Nanobody variants against a bacterial HPt domain-containing protein

Target, an HPt domain-containing protein: MAIYYSLENLREIAEGDEDFLKELANAFLEEIPIDLGSITEAIHNDNRELAYQFAHKMKPNIEMFGIDGLKEITIIEEWSKTSKNKATVLPNLENVLVTLNHVFDELREDFQL

Starting nanobody, numbered sequentially: DVQLVESGGGLVQPGGSLRLSCAASGFTLSDHFTGWFRQAPGKEREFIGAILPGISATYYAISERGRFTISRDNSKNTLYLQMNSLRPEDTAVYYCAAKLSPQGSIRLASLYDYWGQGTLVTVSS

The two are predicted to dock like this:
């Protein structure tokens, strides 16, 4: 049983198609780390538009994989629309970074990727 | 103000190819599951396939794997269905649709929230 993600939603979506589940895990591992790097850079550079775009892009996959980080990524998305200092979301970014790195490790192990 | 508009339907000979387009307005396609269904005369609406939000993964009904390809152009907010090796039994009204919830079966039409008006594809000599 994975600690940082859940297969429940994915299995319901795929209706038992195990080859598709592996394809989903592989696509996540190929694309989401890039998005995570991009949002990190955007936040540090105070680039609000890019921070919004990457936070928004990542949300459906955080939710679909049952990852505990939807609140944190949503806070970053909402912050990008304000004038608040980036320091107010650095703890949220750190939480997302730690959580997603655990998810990457679990997916690689669980799907032998 | 949400709208999905299919285009590209028409008459094509058996063995031919056709590319359908679905232009979306009022929402961003890549935020949601989006896909294609079809309904032949006298039959139930049938799932063809869908593309996932946020990542480049597609899911196809087993019967359609190999002949049909779904793609998305995010810069145009448009979904495509490339159909090859068409047969008379592919004659149907083709619909694009969007599923807002990230939960539940991707194949169930009742879980899709927005629908286009459909475009007719006729495969005949």
């Amino acid at each position: 049983m994975a600690i940082y993600y859940s297969l429940e939603n994915l299995r319901e979506i795929a209706e038992g198609d195990e080859d598709f589940l592996k394809e989903l895990a592989n696509a996540f591992l190929e694309e989401i780390p890039i998005d995570l790097g991009s949002i990190t850079e955007a936040i540090h550079n105070d680039n609000r538009e890019l921070a919004y775009q990457f936070a928004h892009k990542m949300k459906p996959n955080i939710e679909m994989f049952g990852i505990d980080g939807l609140k944190e990524i949503t806070i970053i998305e909402e912050w990008s629309k304000t004038s608040k200092n980036k320091a107010t979301v650095l703890p949220n970014l750190e939480n997302v970074l730690v959580t997603l790195n655990h998810v990457f490790d679990e997916l690689r192990e669980d799907f032998q990727l | 103000d949400v709208q999905l508009v299919e285009s590209g339907g028409g008459l094509v000979q058996p063995g031919g190819s056709l590319r359908l387009s679905c232009a979306a307005s009022g929402f961003t396609l890549s935020d949601h599951f989006t896909g294609w269904f079809r309904q032949a005369p006298g039959k139930e609406r049938e799932f063809i396939g869908a593309i996932l939000p946020g990542i480049s993964a597609t899911y196809y009904a087993i019967s359609e794997r190999g002949r049909f390809t779904i793609s998305r152009d995010n810069s145009k907010n448009t979904l495509y269905l490339q159909m090859n090796s068409l047969r008379p039994e592919d004659t149907a009204v083709y619909y694009c649709a969007a599923k807002l919830s990230p939960q539940g079966s991707i194949r169930l039409a009742s879980l899709y929230d927005y629908w286009g008006q459909g475009t007719l594809v006729t495969v005949s000599s």

All structures and effects on binding described here are computed predictions rather than measurements.

Q: Is predicted binding worse or better with D31N, in the nanobody's CDR1?

A: Neither; it is about the same, so the starting design remains the reference. Like aspartate, asparagine rests against target His56 and hydrogen-bonds to it, suggesting that this contact needs no negative charge.

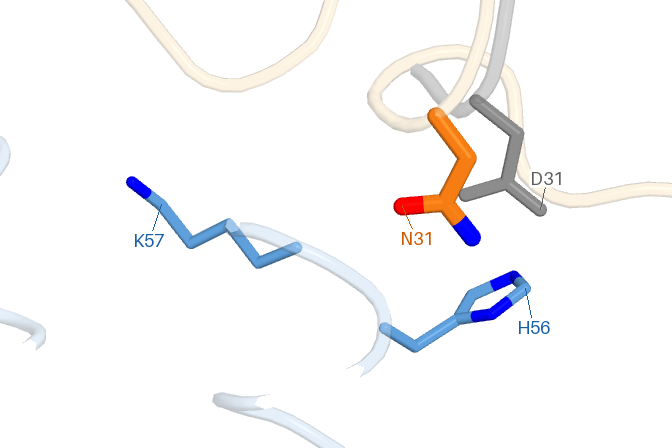
D31N beside target His56 and Lys57, with the old side chain gray, the new one orange and target residues blue. Only one of the repeated predictions is pictured each time, with dashes for its possible hydrogen bonds; the text counts only contacts that most of the models share.

Q: How does G54D, in CDR2, affect the computed favourability of binding?

A: It falls sharply. Glycine's backbone hydrogen bond to target Lys57 gives way to a salt bridge with that lysine and a hydrogen bond to target Asn61. However, the aspartate lies near the target's Glu31 and Asp35, where repulsion may add to the cost.

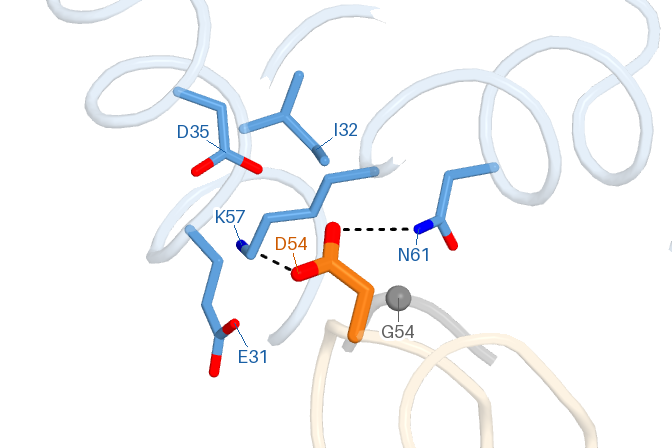
G54D among target Glu31, Asp35, Lys57 and Asn61.

Q: Would you keep the G54E mutant or drop it?

A: Drop it; predicted binding suffers badly. Glutamate touches target Lys57, but the backbone hydrogen bond disappears again. That shared loss suggests a problem beyond repulsion: the loop may need glycine to sit properly.

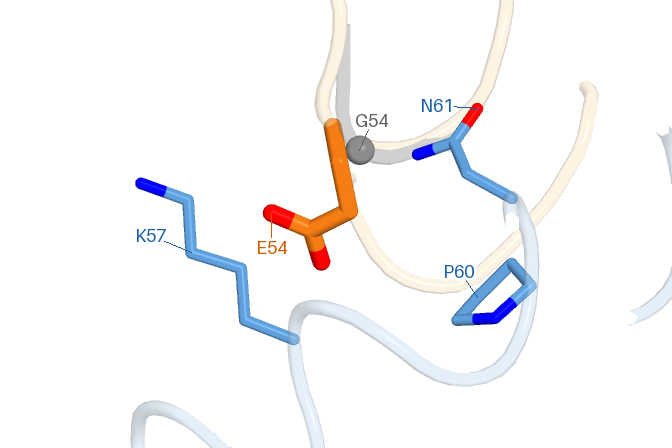
G54E with target Lys57, Pro60 and Asn61.

Q: How does F33M, in CDR1, look for binding?

A: Promising: predicted binding improves, and this mutant becomes the reference. Phenylalanine touches target Ile13 and Met64, methionine only Ile13. Elsewhere, binder Ile55 reaches target Ala27, binder Pro102 meets target Met64, and binder Gln103 hydrogen-bonds to the backbone of target Glu63. The more flexible side chain may let neighbouring loops settle closer.

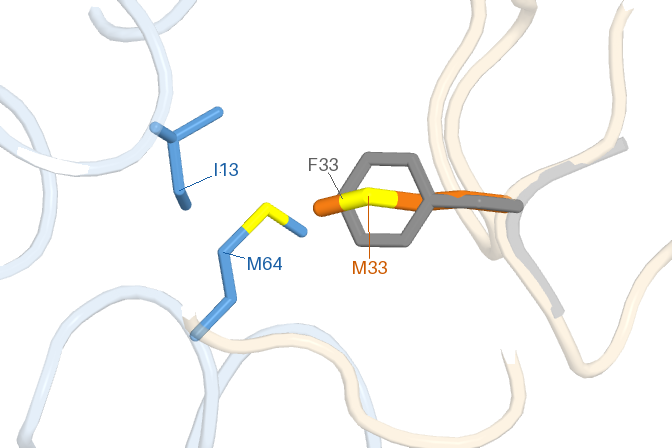
F33M beside target Ile13 and Met64.

Q: Is L52F, in CDR2, predicted to improve on the reference?

A: No, it is roughly equal and is set aside. The ring keeps leucine's hydrophobic contacts with target Phe20, Leu24 and Met64 and adds Ile13. Binder Met33 loses that same isoleucine, so the changes may cancel.

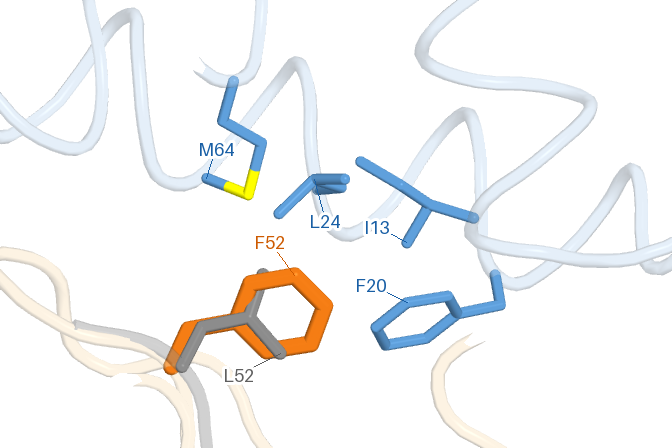
L52F among target Ile13, Phe20, Leu24 and Met64.

Q: Is modelled binding worse or better with A57L, in CDR2?

A: Better, and A57L joins F33M in the reference. Alanine only grazes target Phe20, Glu23, Leu24 and Ala27, whereas leucine nestles against them, probably burying more of this largely nonpolar helix face. Binder Met33 also gains target Met64, although binder Ile55 loses some contact.

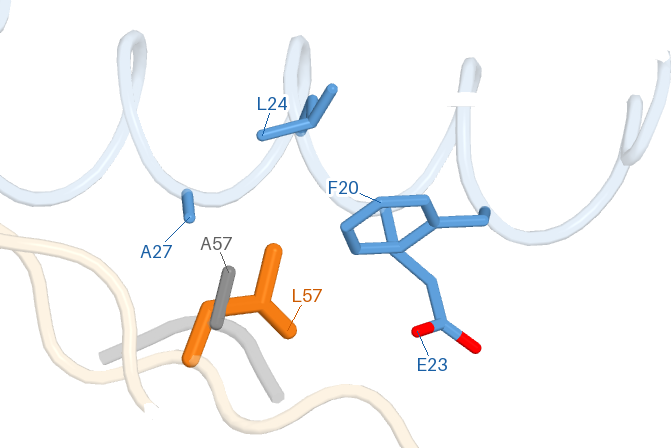
A57L facing target Phe20, Glu23, Leu24 and Ala27.

Q: What does G54S/L57H/Y59L, all in CDR2, do to the predicted favourability of binding?

A: It drops steeply. Serine replaces glycine's backbone bond to target Lys57 with a different hydrogen bond. Histidine retains only target Ala27 from leucine's patch, and binder Leu59 keeps target Phe20 but trades tyrosine's hydrogen bond to Asp17 for contact with Glu23. Thinner hydrophobic packing is a plausible cause, though no single mutation can be blamed.

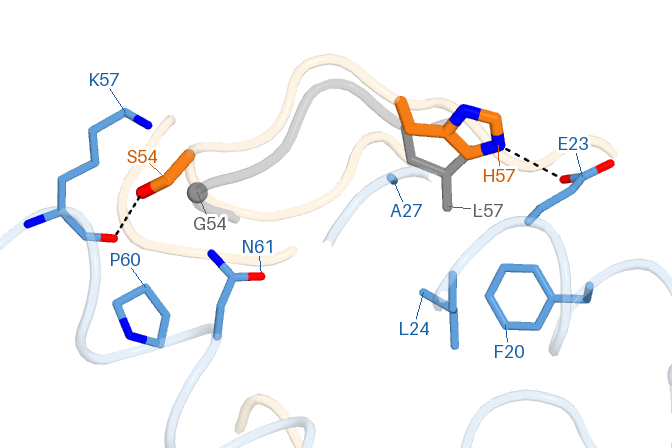
L57H and G54S with target Phe20, Leu24, Ala27 and Lys57.

Q: Would you keep or drop I55Y, in CDR2?

A: Drop it; computed binding weakens. Isoleucine lies against target Ala27 and Glu31, while tyrosine spreads over Glu31, Ile32, Lys57 and Asn61 and hydrogen-bonds to Asp35. Binder Gly54 and Ser56 lose their backbone hydrogen bonds to the target, which may outweigh the ring's gains.

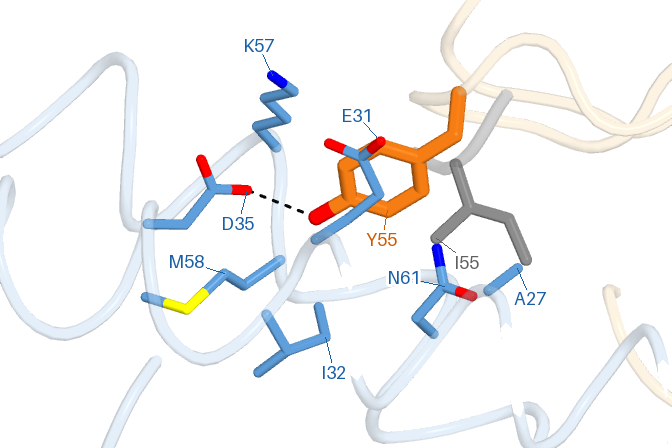
I55Y among target Glu31, Ile32, Asp35, Lys57 and Asn61.

Q: How does L52Y/P102W/S105R, spanning CDR2 and CDR3, look for binding?

A: Poor; predicted binding deteriorates greatly. Tyrosine adds target Ile13 to leucine's contacts, tryptophan adds target Pro60 and a hydrogen bond to Glu63, and arginine replaces serine's hydrogen bond to target Glu15 with a salt bridge. Binder Met33 and Tyr59 lose packing, but the contacts do not readily explain so large a fall.

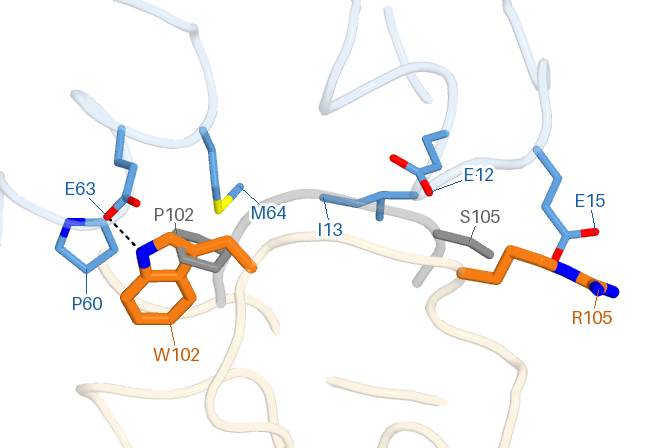
P102W and S105R with target Glu15, Pro60, Glu63 and Met64.

Q: Is L52E/P53N/I106F expected to be an improvement on the reference?

A: No, it is a long step backward, with no reliable binding position predicted. In the reference, these CDR2 and CDR3 residues together cover target Ile13, Phe20, Leu24, Pro60 and Met64. Charged and polar replacements probably suit that greasy surface poorly, though the individual effects cannot be separated.

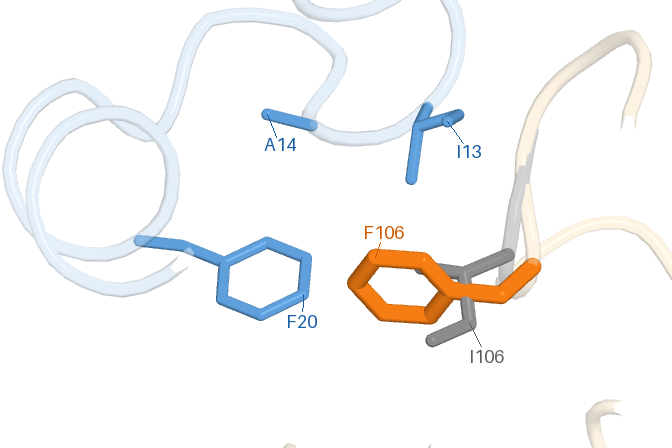
I106F laid onto the reference pose, near target Ile13, Ala14 and Phe20.

Q: Is predicted binding worse or better with S56T, in CDR2?

A: Neither, and the reference stays. Threonine preserves serine's backbone and side-chain hydrogen bonds to target Glu31, and its extra methyl group appears to add little.

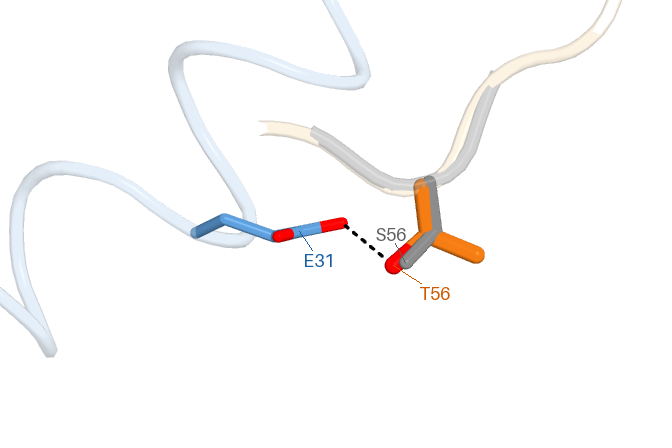
S56T beside target Glu31.

Q: How is the computed favourability of binding affected by L52K?

A: It plunges, and the nanobody can no longer be placed with confidence. Leucine sits among target Phe20, Leu24 and Met64, where lysine would probably have to bury its charge without a partner.

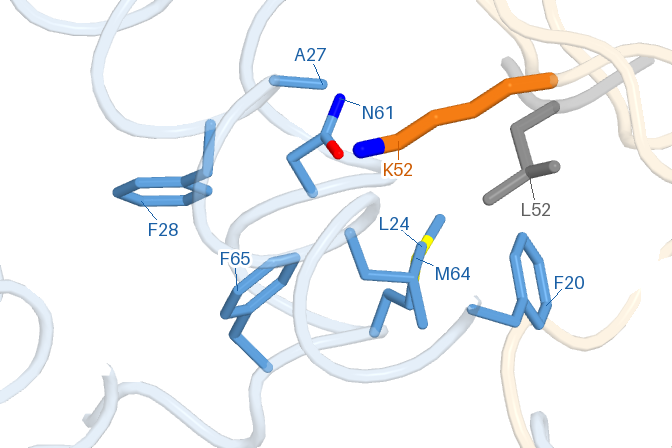
L52K laid onto the reference pose, among target Phe20, Leu24, Phe28 and Met64.

Q: Would you keep the I55R mutant or drop it?

A: Drop it; predicted binding suffers. Arginine forms a salt bridge with target Glu31 but gives up Ala27, and binder Pro53, Gly54 and Ser56 lose their backbone hydrogen bonds to the target. As with tyrosine, a larger side chain seems to unseat the loop.

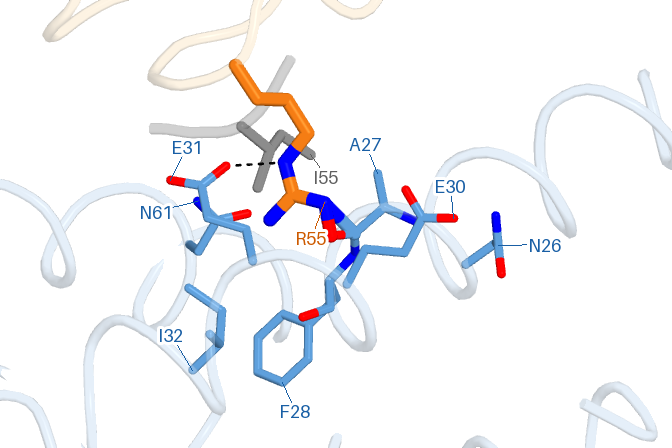
I55R near target Ala27, Glu31 and Asn61.

Q: How does R107D, in CDR3, look for binding?

A: Very poor; modelled binding is far weaker. Arginine makes a salt bridge with target Glu15 and hydrogen-bonds to the backbone of Ala14 and Glu15. Aspartate, presumably unwelcome beside that acidic residue, holds no lasting contact. The nanobody shifts, and its Leu52 leaves target Phe20 and Leu24.

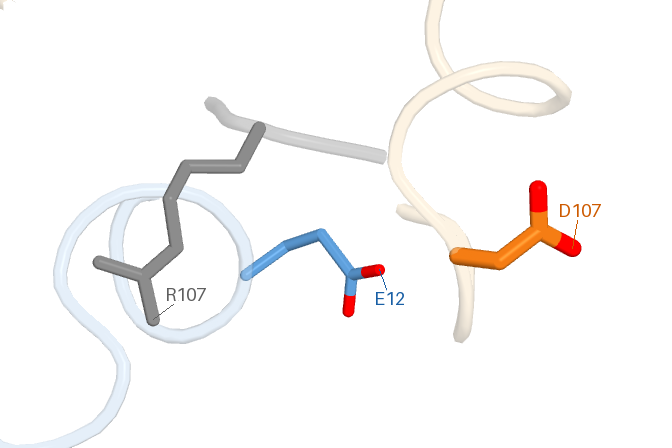
R107D near target Glu12, with the reference binder laid onto the new pose.

Q: Is L52Y/P53F/S105W predicted to improve on the reference?

A: No, it is much worse and yields no dependable pose. The mutations replace leucine and proline on the hydrophobic surface around target Met64, and the serine bonded to target Glu15. The rings may be too bulky together, but there are no trustworthy contacts to confirm this.

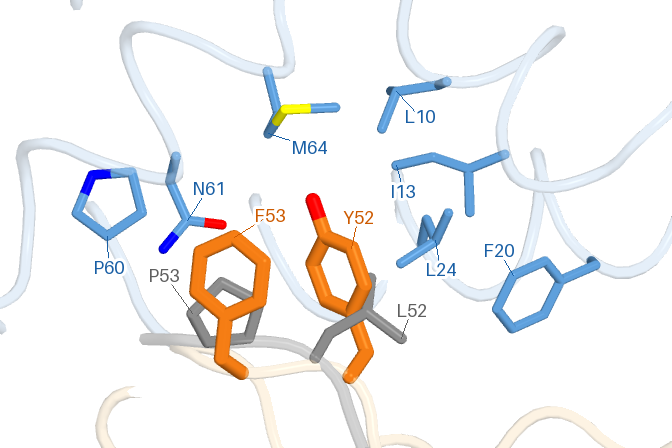
L52Y and P53F with target Phe20, Leu24, Pro60 and Met64.

Q: Is computed binding worse or better with L52F/Y59A/S105K?

A: Better, and this mutant becomes the reference. Phenylalanine again gains target Ile13, while binder Met33 loses its contacts. Alanine keeps target Phe20 but gives up tyrosine's bond to Asp17. Lysine lies against target Glu15 without serine's hydrogen bond, perhaps helped by general charge attraction. L52F alone makes little difference in an earlier reference, so the gain can be credited only to the combination.

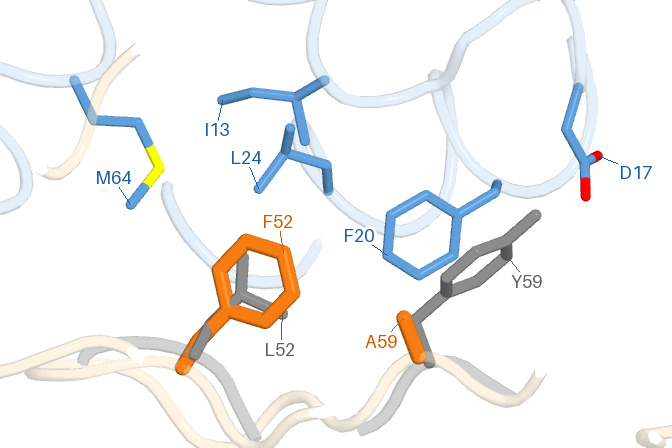
L52F and Y59A with target Ile13, Asp17, Phe20, Leu24 and Met64.

Q: How does G54A/I106L/R107Q affect the predicted favourability of binding?

A: It goes far down, so the reference stands. Alanine touches target Lys57 without glycine's backbone bond, leucine only brushes target Ile13 where isoleucine rests against it, and glutamine stays beside target Glu15 without arginine's salt bridge. Any of these losses could contribute.

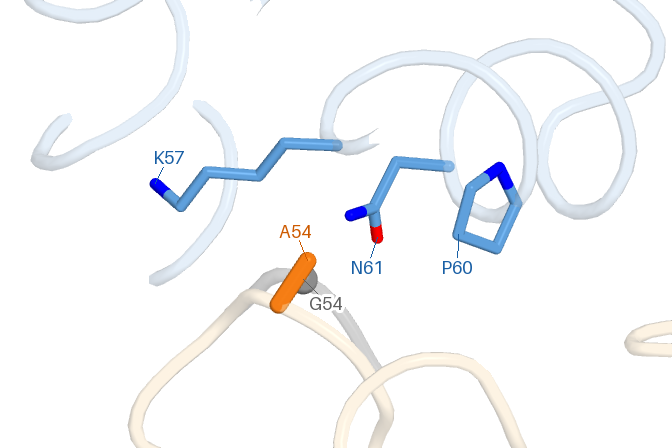
G54A beside target Lys57, Pro60 and Asn61.

Q: Which design is best overall?

A: F33M/L52F/A57L/Y59A/S105K, which has a confidently modelled interface and is predicted to bind far better than the start.

Its sequence: DVQLVESGGGLVQPGGSLRLSCAASGFTLSDHMTGWFRQAPGKEREFIGAIFPGISLTAYAISERGRFTISRDNSKNTLYLQMNSLRPEDTAVYYCAAKLSPQGKIRLASLYDYWGQGTLVTVSS

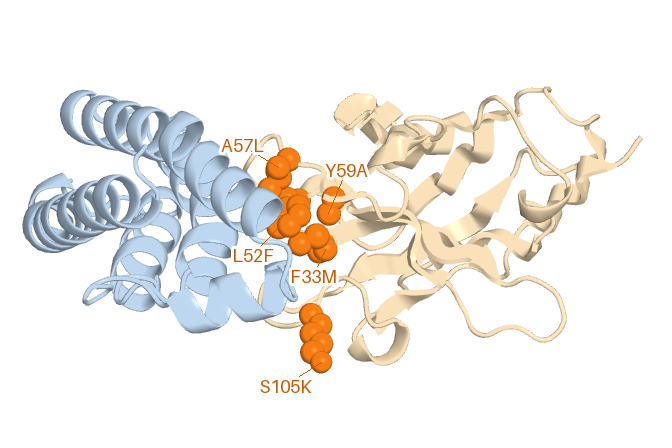
The final complex, with the target pale blue, the binder pale orange and side chains that differ from the start as orange spheres.

Q: What does this target want from a binder?

A: The predictions favor hydrophobic cover for target Ile13, Phe20, Leu24, Ala27 and Met64, supplied by leucine or phenylalanine at binder position 52, with Pro53, Leu57 and Ile106. They also favor binder Gly54, Ile55 and serine or threonine at 56, which preserve CDR2's backbone hydrogen bonds, and binder Arg107 paired with target Glu15. Methionine is preferred to phenylalanine at 33, perhaps indirectly, while binder Ala59 and Lys105 are supported only together with Phe52.

They argue against charge at binder position 52, acidic residues at 54 or 107, and large side chains at 55. At 54 and 55, even a new salt bridge does not appear to repay the loss of backbone hydrogen bonds.